Shaping a nanobody against a YolD-like protein

The starting design is a nanobody that sits against the beta strands of a YolD-like family protein from Bacillaceae. Every structure and outcome here is a computed view of the interface, with no laboratory measurement behind it.

Target: MSIMPNEKAMDIQRSMSLAMEYQREISVIYLQNGQILHFIGFIHYWNEETDDIRIINTFGDIIRLKLDEVVILYVLEANSLNINTGHHNL

Starting nanobody: EVQLVESGGGLVQPGGSLRLSCAASGRTDSAVFMGWFRQAPGQEREFVALITIDDGSPDYSDSAKGRFTISRDNAKNTVYLQMNSLKPEDTGVYFCAAFGRSPNDRPYWGQGTQVTVSS

This is the structural model for those sequences.
């Protein structure tokens, strides 16, 4: 029961590609050293051959993780940029 | 500071149902997601279900899809996990978790509630 399905890994990779292409903030829940952790930031670096991922938040904090440590990854909406121009979202 | 208290665990036969509850108190307005994780002895804690607080959008693990439903009662600051068609492999301690938007990367956890699926 500990083996992750290939479909799950591909879904996460597709989300990461989308976030990097459109420069979207992500919310990631990950398992590292036996602990479930949460981070919100931008994917700075992803090596698809090694599955090394580096994520940086707006405060300058950095996490480093492997693709198989990702539990769930959301690509966040970029609607905060619309405050000065009214309610025109997306 | 968020405090989470789970309830609803118990012993059930395969094919049975249980409904878990997670009552949240304290600074609950800072949570972005709430959800459920489970842990069997000797295993790492695994994702079961998550709900986005703002719009109620659910997300499920592959093992939970089609059998479990996460929902939220906004008036009670309570998140529920309806578990149907339970199997022995669902046995474990179920933890409620809350995730904030803070730069702190540590989620809030409840104490856990035991679910045992056994004939």
């Amino acid at each position: 029961m500990s083996i992750m399905p290939n479909e799950k890994a591909m879904d996460i990779q597709r989300s990461m590609s989308l976030a990097m292409e459109y420069q979207r903030e992500i919310s990631v829940i990950y398992l590292q050293n036996g602990q479930i952790l949460h981070f919100i930031g931008f994917i700075h670096y992803w090596n698809e051959e090694t599955d090394d991922i580096r994520i940086i938040n707006t405060f300058g904090d950095i996490i480093r993780l492997k693709l198989d440590e990702v539990v769930i990854l959301y690509v966040l909406e970029a609607n905060s940029l619309n405050i000065n121009t009214g309610h025109h979202n997306l | 500071e968020v405090q989470l208290v789970e309830s609803g665990g118990g012993l059930v036969q395969p094919g049975g149902s249980l409904r878990l509850s997670c009552a949240a108190s304290g600074r609950t307005d800072s949570a972005v997601f709430m959800g459920w994780f489970r842990q069997a002895p000797g295993q790492e804690r695994e994702f079961v279900a998550l709900i986005t607080i703002d719009d109620g959008s659910p997300d499920y693990s592959d093992s939970a899809k089609g059998r479990f439903t996460i929902s939220r009662d906004n008036a009670k600051n309570t998140v529920y996990l309806q578990m149907n068609s339970l199997k022995p492999e669902d046995t474990g301690v179920y933890f409620c978790a809350a995730f904030g938007r803070s730069p702190n990367d540590r989620p809030y956890w409840g104490q856990g509630t035991q679910v045992t699926v056994s004939s």

Numbering is sequential along each chain, not by an antibody scheme, and residues are the nanobody's unless marked as the target's. Framework Phe37 and Trp109 rest on target Ile36, while Phe47, Leu50 and Asp59 gather around target Ile72. Among the binding loops, CDR1 sets Phe33 against target Ser27, His38 and Tyr74. In CDR3, Phe99 covers target Ile29, Ile36 and His38, and Arg101 forms a salt bridge with target Glu25. Each step is compared with the baseline, the best design so far.

Problem: Is V32I+T52H affinity-enhancing, affinity-reducing or neutral?

Solution: Strongly affinity-enhancing in prediction, and it becomes the baseline. In CDR1, Val32 has no steady contact, but the longer Ile32 reaches target Leu76, plausibly burying more nonpolar surface. CDR2 position 52 has no steady partner before or after. The nanobody shifts, bringing Asp105 onto target His38 and Phe39 and drawing Phe33 off target Ser27 and His38. Neither substitution can be credited alone.

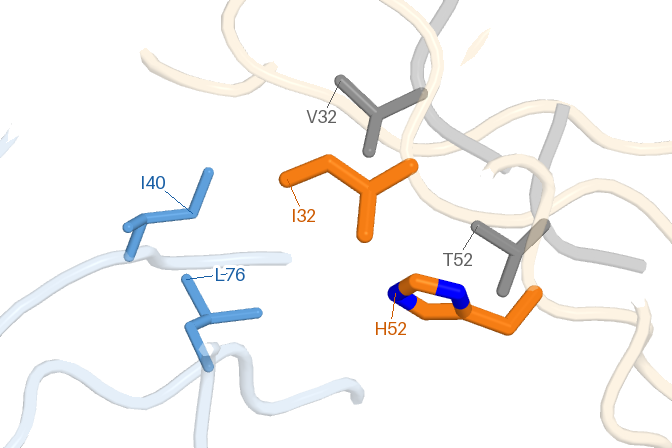
V32I+T52H beside target Ile40 and Leu76, with old side chains gray, new ones orange and target residues blue. Only one of the repeated predictions is pictured each time, with dashes for its possible hydrogen bonds; only those that persist from model to model count as bonds in the text.

Problem: True or false: R101Y+P107I would boost affinity.

Solution: False; predicted affinity goes down. In CDR3, Ile107 spreads across target Ile36, Leu37 and His38, where proline meets just the histidine. But uncharged Tyr101 gives up the salt bridge to target Glu25, and in the shifted pose Asp105 loses its hydrogen bond to target His38. These losses may outweigh the added packing.

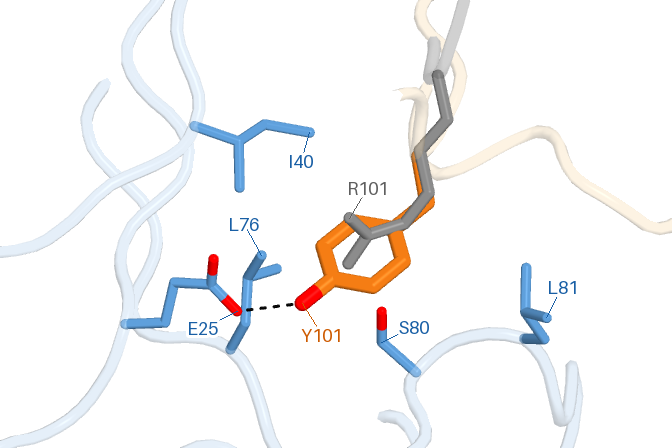
R101Y near target Glu25, Ile40 and Leu76.

Problem: Does F33T+F99V make the association less stable?

Solution: No, the modelled association becomes more stable, and this is the new baseline. Both side chains shrink, position 33 leaving target Tyr74 and position 99 leaving target Ile36. Asp105 loses its packing, though a hydrogen bond between backbones ties it to target His38. Meanwhile Asp55 hydrogen-bonds to target Tyr74, Ile32 reaches target Ile40 and Arg45 meets target Ile36. Removing bulk may let these neighbours settle closer.

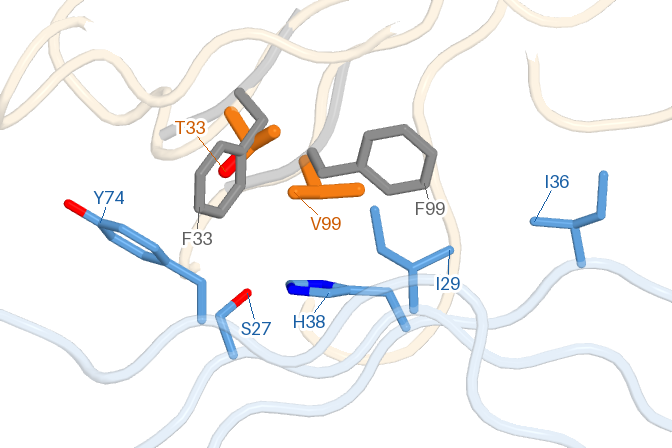
F33T+F99V with target Ile29, Ile36, His38 and Tyr74.

Problem: What would you expect I53W+R101Y to do to binding strength?

Solution: The prediction is a sharp weakening. CDR2 position 53 finds no steady partner as either residue. Tyr101 keeps target Ile40 and adds target Leu76, but the salt bridge disappears, as does Asp105's backbone bond. Both setbacks with Tyr101 suggest that the positive charge matters.

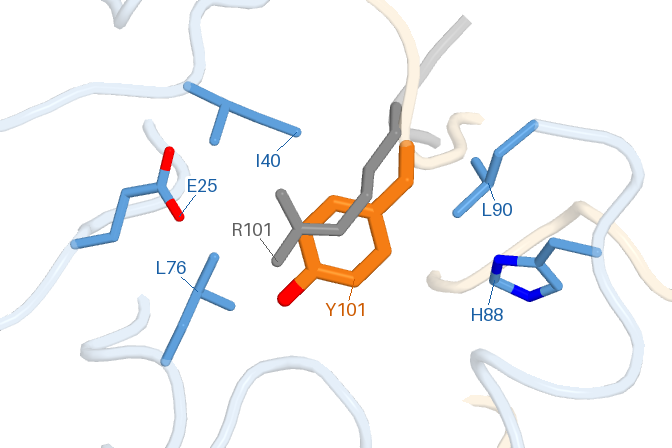
R101Y among target Glu25, Ile40, Leu76 and His88.

Problem: What does D105A+R106D do to binding, and why?

Solution: It impairs predicted binding. In CDR3, Ala105 only grazes target His38, and position 106 remains peripheral despite its reversed charge. Alanine could make the same backbone hydrogen bond as aspartate, so losing that bond suggests the loop sits differently.

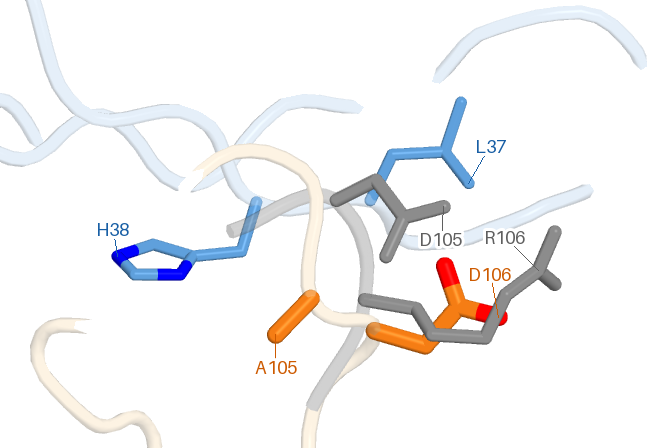
D105A+R106D beside target Leu37 and His38.

Problem: What's V99E+D105M likely to do to binding?

Solution: It is predicted to diminish binding greatly. No reliable arrangement of the complex emerges, so the new contacts are unknown. Val99 lies against target Ile29 and His38, where burying a charge is probably costly, and Met105 might disturb the backbone pairing.

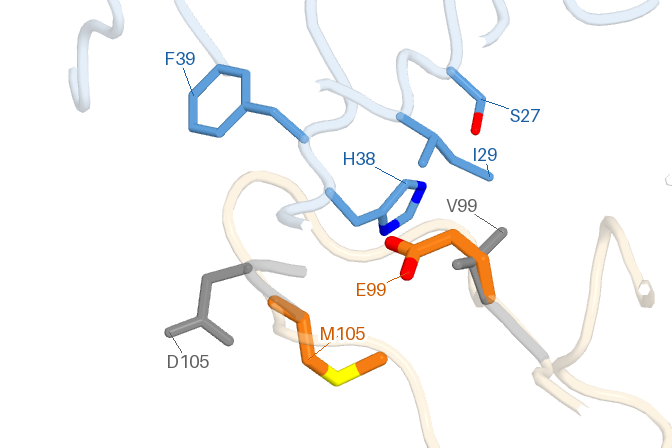
V99E+D105M laid onto the earlier pose, near target Ile29, His38 and Phe39.

Problem: How would you classify I32V+L50P: affinity-enhancing, affinity-reducing or neutral?

Solution: Severely affinity-reducing, as computed, with no dependable placement on the target. Valine shortens the side chain that reaches target Ile40 and Leu76. Proline replaces a CDR2 leucine resting on target Ile72 and, lacking a backbone amide hydrogen, may distort the nanobody's strand.

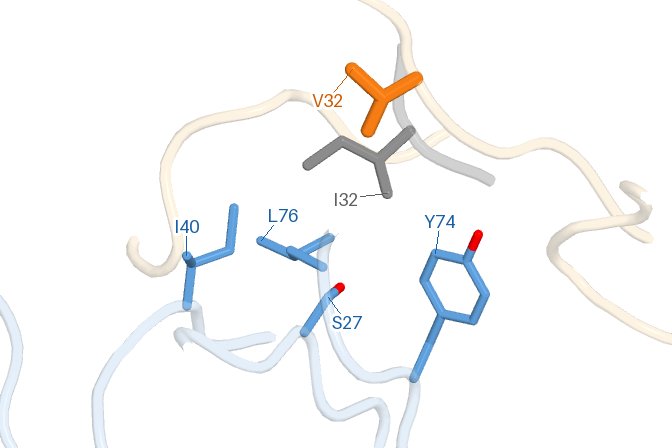
I32V laid onto the earlier pose, near target Ile40, Tyr74 and Leu76.

Problem: True or false: N104G+D105Y would raise affinity.

Solution: False; predicted affinity stays about level, and the baseline stands. Tyr105 keeps the backbone bond to target His38, leans on target Phe39 and hydrogen-bonds to target Asp61, while Gly104 loses a glancing touch on target His38. Extra contacts bring no evident net gain, but aspartate appears dispensable here.

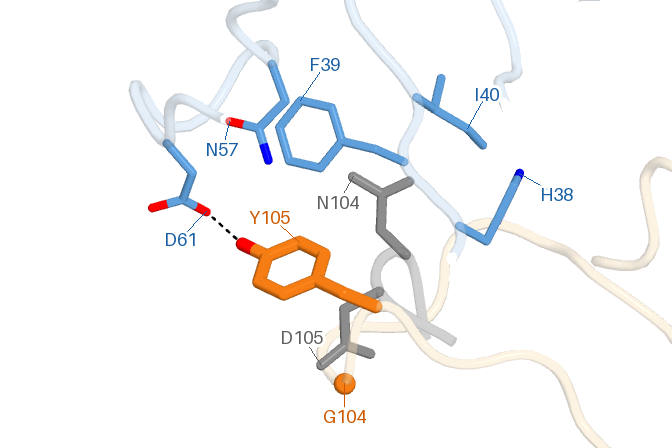
N104G+D105Y with target His38, Phe39 and Asp61.

Problem: Does G100N+R106L destabilize the association?

Solution: Yes, the modelled association becomes far less stable. Both CDR3 positions only skim the target before and after. Elsewhere Phe37 gains target Val71, but Ile32 leaves target Ile40 and Leu76, and Phe47 leaves target Ile72. Perhaps glycine permits a loop shape that seats the whole nanobody.

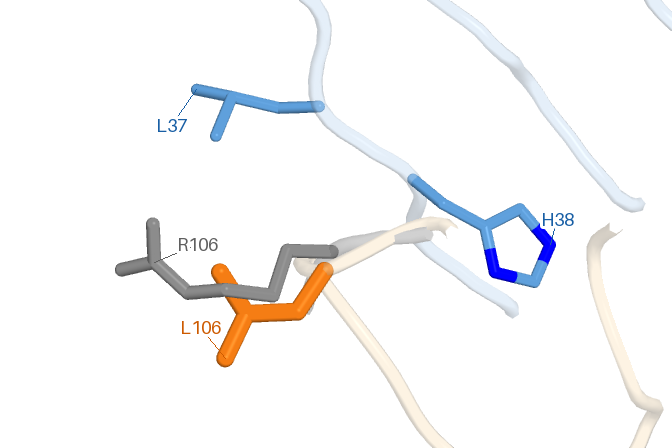
R106L beside target Leu37 and His38.

Problem: What, if anything, would you expect from H52Y+D54G?

Solution: Much weaker binding is predicted. In CDR2, His52 by now rests on target Tyr74. Tyrosine keeps that contact, adds target Leu76 and hydrogen-bonds to the backbone of target Glu77. Yet Gly54 loses aspartate's light contacts, Asp55 loses its bond to target Tyr74, and Phe47 leaves target Ile72. Local gains seem to cost established contacts.

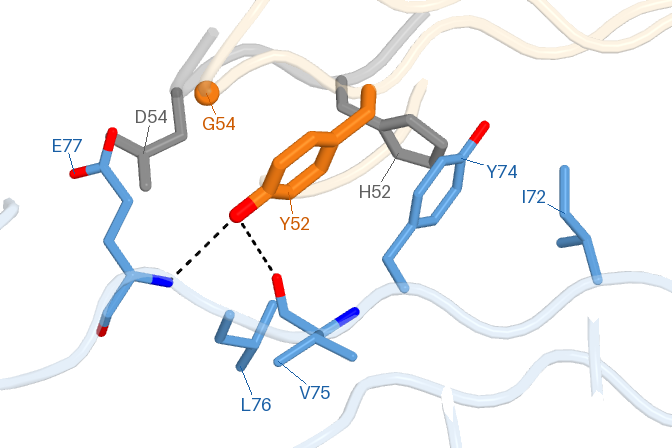
H52Y+D54G with target Ile72, Tyr74, Leu76 and Glu77.

Problem: Can you explain what I32Y+V99T does to binding?

Solution: It badly impairs predicted binding, leaving the nanobody's position uncertain. Tyrosine may be too bulky for Ile32's place against target Ile40 and Leu76, and threonine would bring a polar hydroxyl toward nonpolar target Ile29.

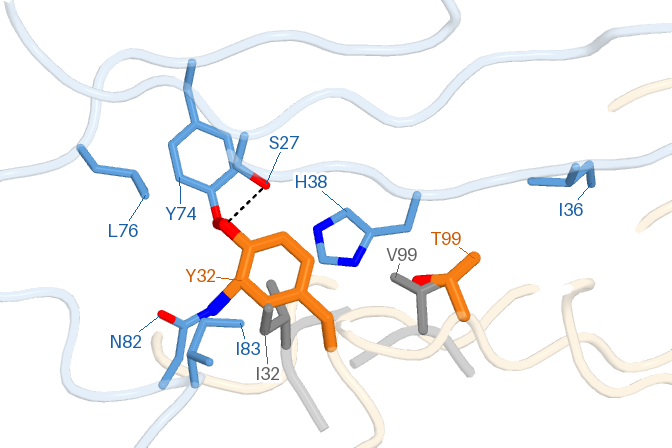
I32Y+V99T near target Ile36, His38, Tyr74 and Leu76.

Problem: What's the likely effect of D55T+D59W?

Solution: A steep fall in expected binding, with no trustworthy complex. These CDR2 substitutions remove Asp55, which hydrogen-bonds to target Tyr74, and Asp59, which lies against target Ile72. Tryptophan might suit that nonpolar partner chemically yet be too large.

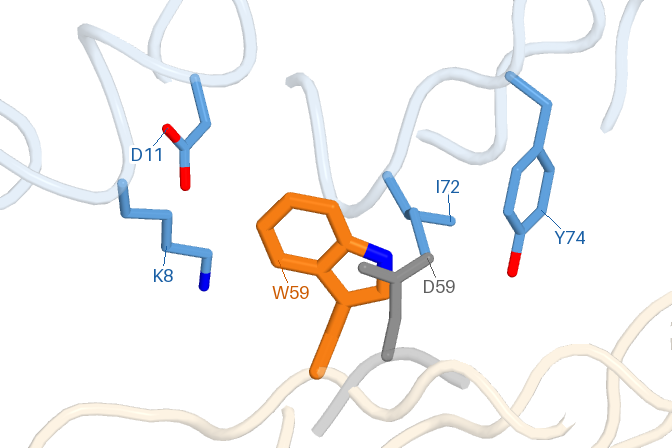
D59W near target Lys8, Asp11, Ile72 and Tyr74.

Problem: Is L50P+N104Q affinity-enhancing, affinity-reducing or neutral?

Solution: Strongly affinity-reducing in prediction, and no clear binding position emerges. Asn104 only brushes target His38, whereas Leu50 sits on target Ile72. Both variants carrying Pro50 fare alike, so suspicion falls on the proline.

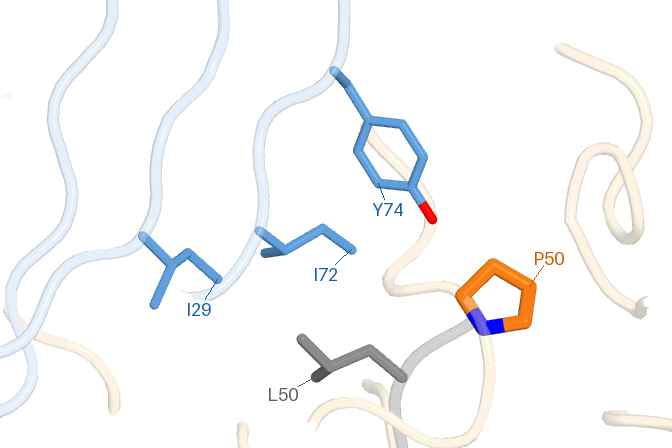
L50P with target Ile29, Ile72 and Tyr74.

Problem: True or false: D59S+N104V would boost affinity.

Solution: False; computed affinity drops. The shorter Ser59 hardly reaches target Ile72, while Val104 grazes target His38 much as asparagine does. Thinner packing at position 59 is a plausible cause.

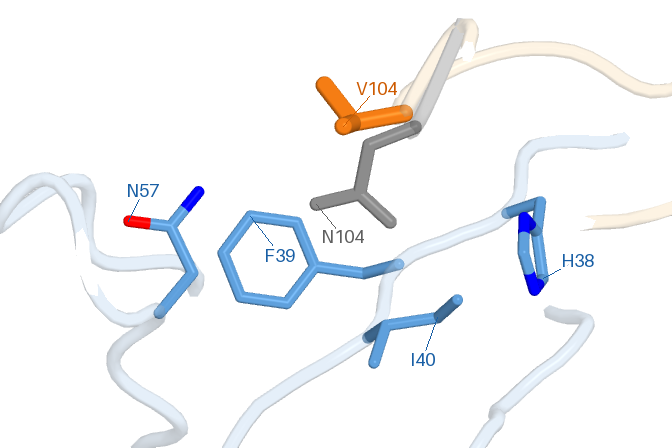
N104V near target His38, Phe39 and Ile40.

Problem: Does D59A+R106Q make the association less stable?

Solution: Yes, far less stable in prediction, with no reliable structure to inspect. Alanine shortens the side chain facing target Ile72, and glutamine removes a charge lying loosely by target Leu37 and His38. Every replacement of Asp59 accompanies a decline, though always alongside another substitution.

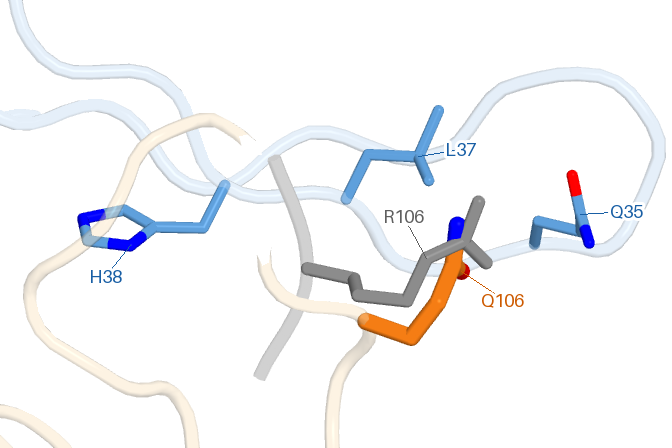
R106Q beside target Gln35, Leu37 and His38.

Problem: What would you expect L50I+N104K to do to binding strength?

Solution: Essentially nothing, by prediction, so the baseline stays. Ile50 meets target Ile72 as leucine does, and Lys104 remains at the fringe of target His38. A similarly sized aliphatic side chain apparently serves at position 50.

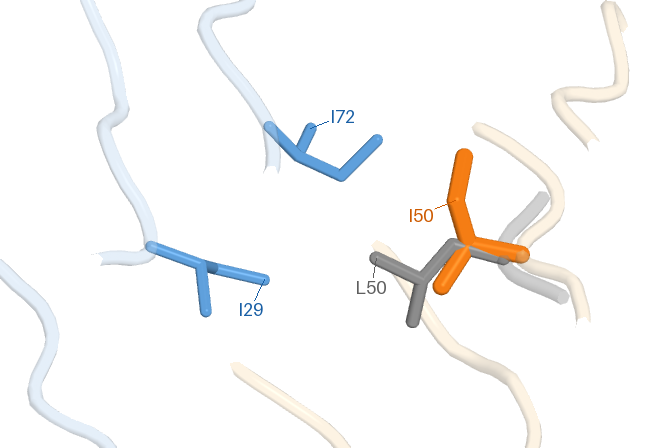
L50I with target Ile29 and Ile72.

Problem: What does V99F+S102T do to binding, and why?

Solution: It enhances predicted binding, and both substitutions are kept. Phe99 retains target Ile29 and His38 and regains target Ile36, which Arg45 and Pro107 release. Asp105 exchanges its backbone pairing for a different hydrogen bond to target His38 and settles against that residue and target Phe39. CDR3 position 102 has no steady contact either way. The ring plausibly covers this patch more fully, so the earlier gain from F33T+F99V need not reflect a preference for valine.

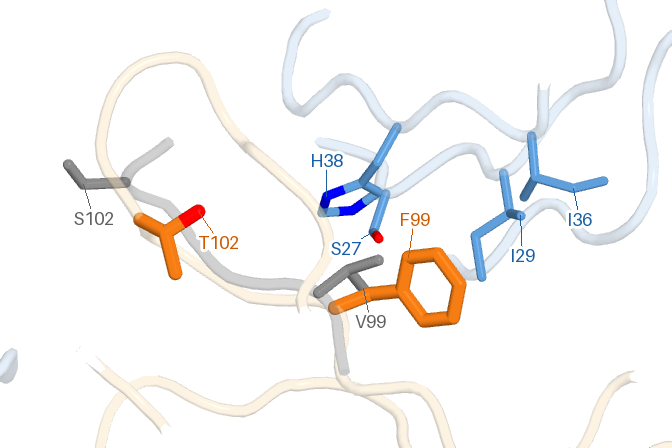
V99F+S102T with target Ser27, Ile29, Ile36 and His38.

The best design overall carries V32I+F33T+T52H+S102T. Its interface is confidently modelled, and it is predicted to bind far better than the start.

Final nanobody: EVQLVESGGGLVQPGGSLRLSCAASGRTDSAITMGWFRQAPGQEREFVALIHIDDGSPDYSDSAKGRFTISRDNAKNTVYLQMNSLKPEDTGVYFCAAFGRTPNDRPYWGQGTQVTVSS

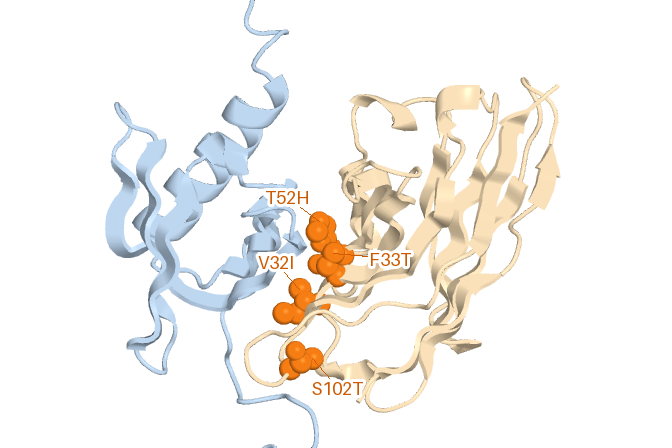
The final complex, with the target pale blue, the nanobody pale orange and side chains that differ from the start as orange spheres.

What, then, does this target want? Since substitutions come in pairs, individual preferences remain inferences. The predictions favor nonpolar cover for its exposed hydrophobic side chains: Ile32 on target Ile40 and Leu76, Phe99 on target Ile29 and Ile36, Phe37 and Trp109 also on target Ile36, and Phe47 with leucine or isoleucine at 50 on target Ile72. Around these they favor Arg101 opposite target Glu25, Asp59 beside target Ile72, and a hydrogen bond from position 105 to target His38. Near target Tyr74, they favor a small residue at 33, His52 for packing, and Asp54 and Asp55 for hydrogen bonds.

They disfavor proline at 50, polar or charged side chains at 99, a large ring at 32, and replacing Asp59, Gly100 or Arg101. They also argue against buying new contacts at the price of those that already seat the nanobody.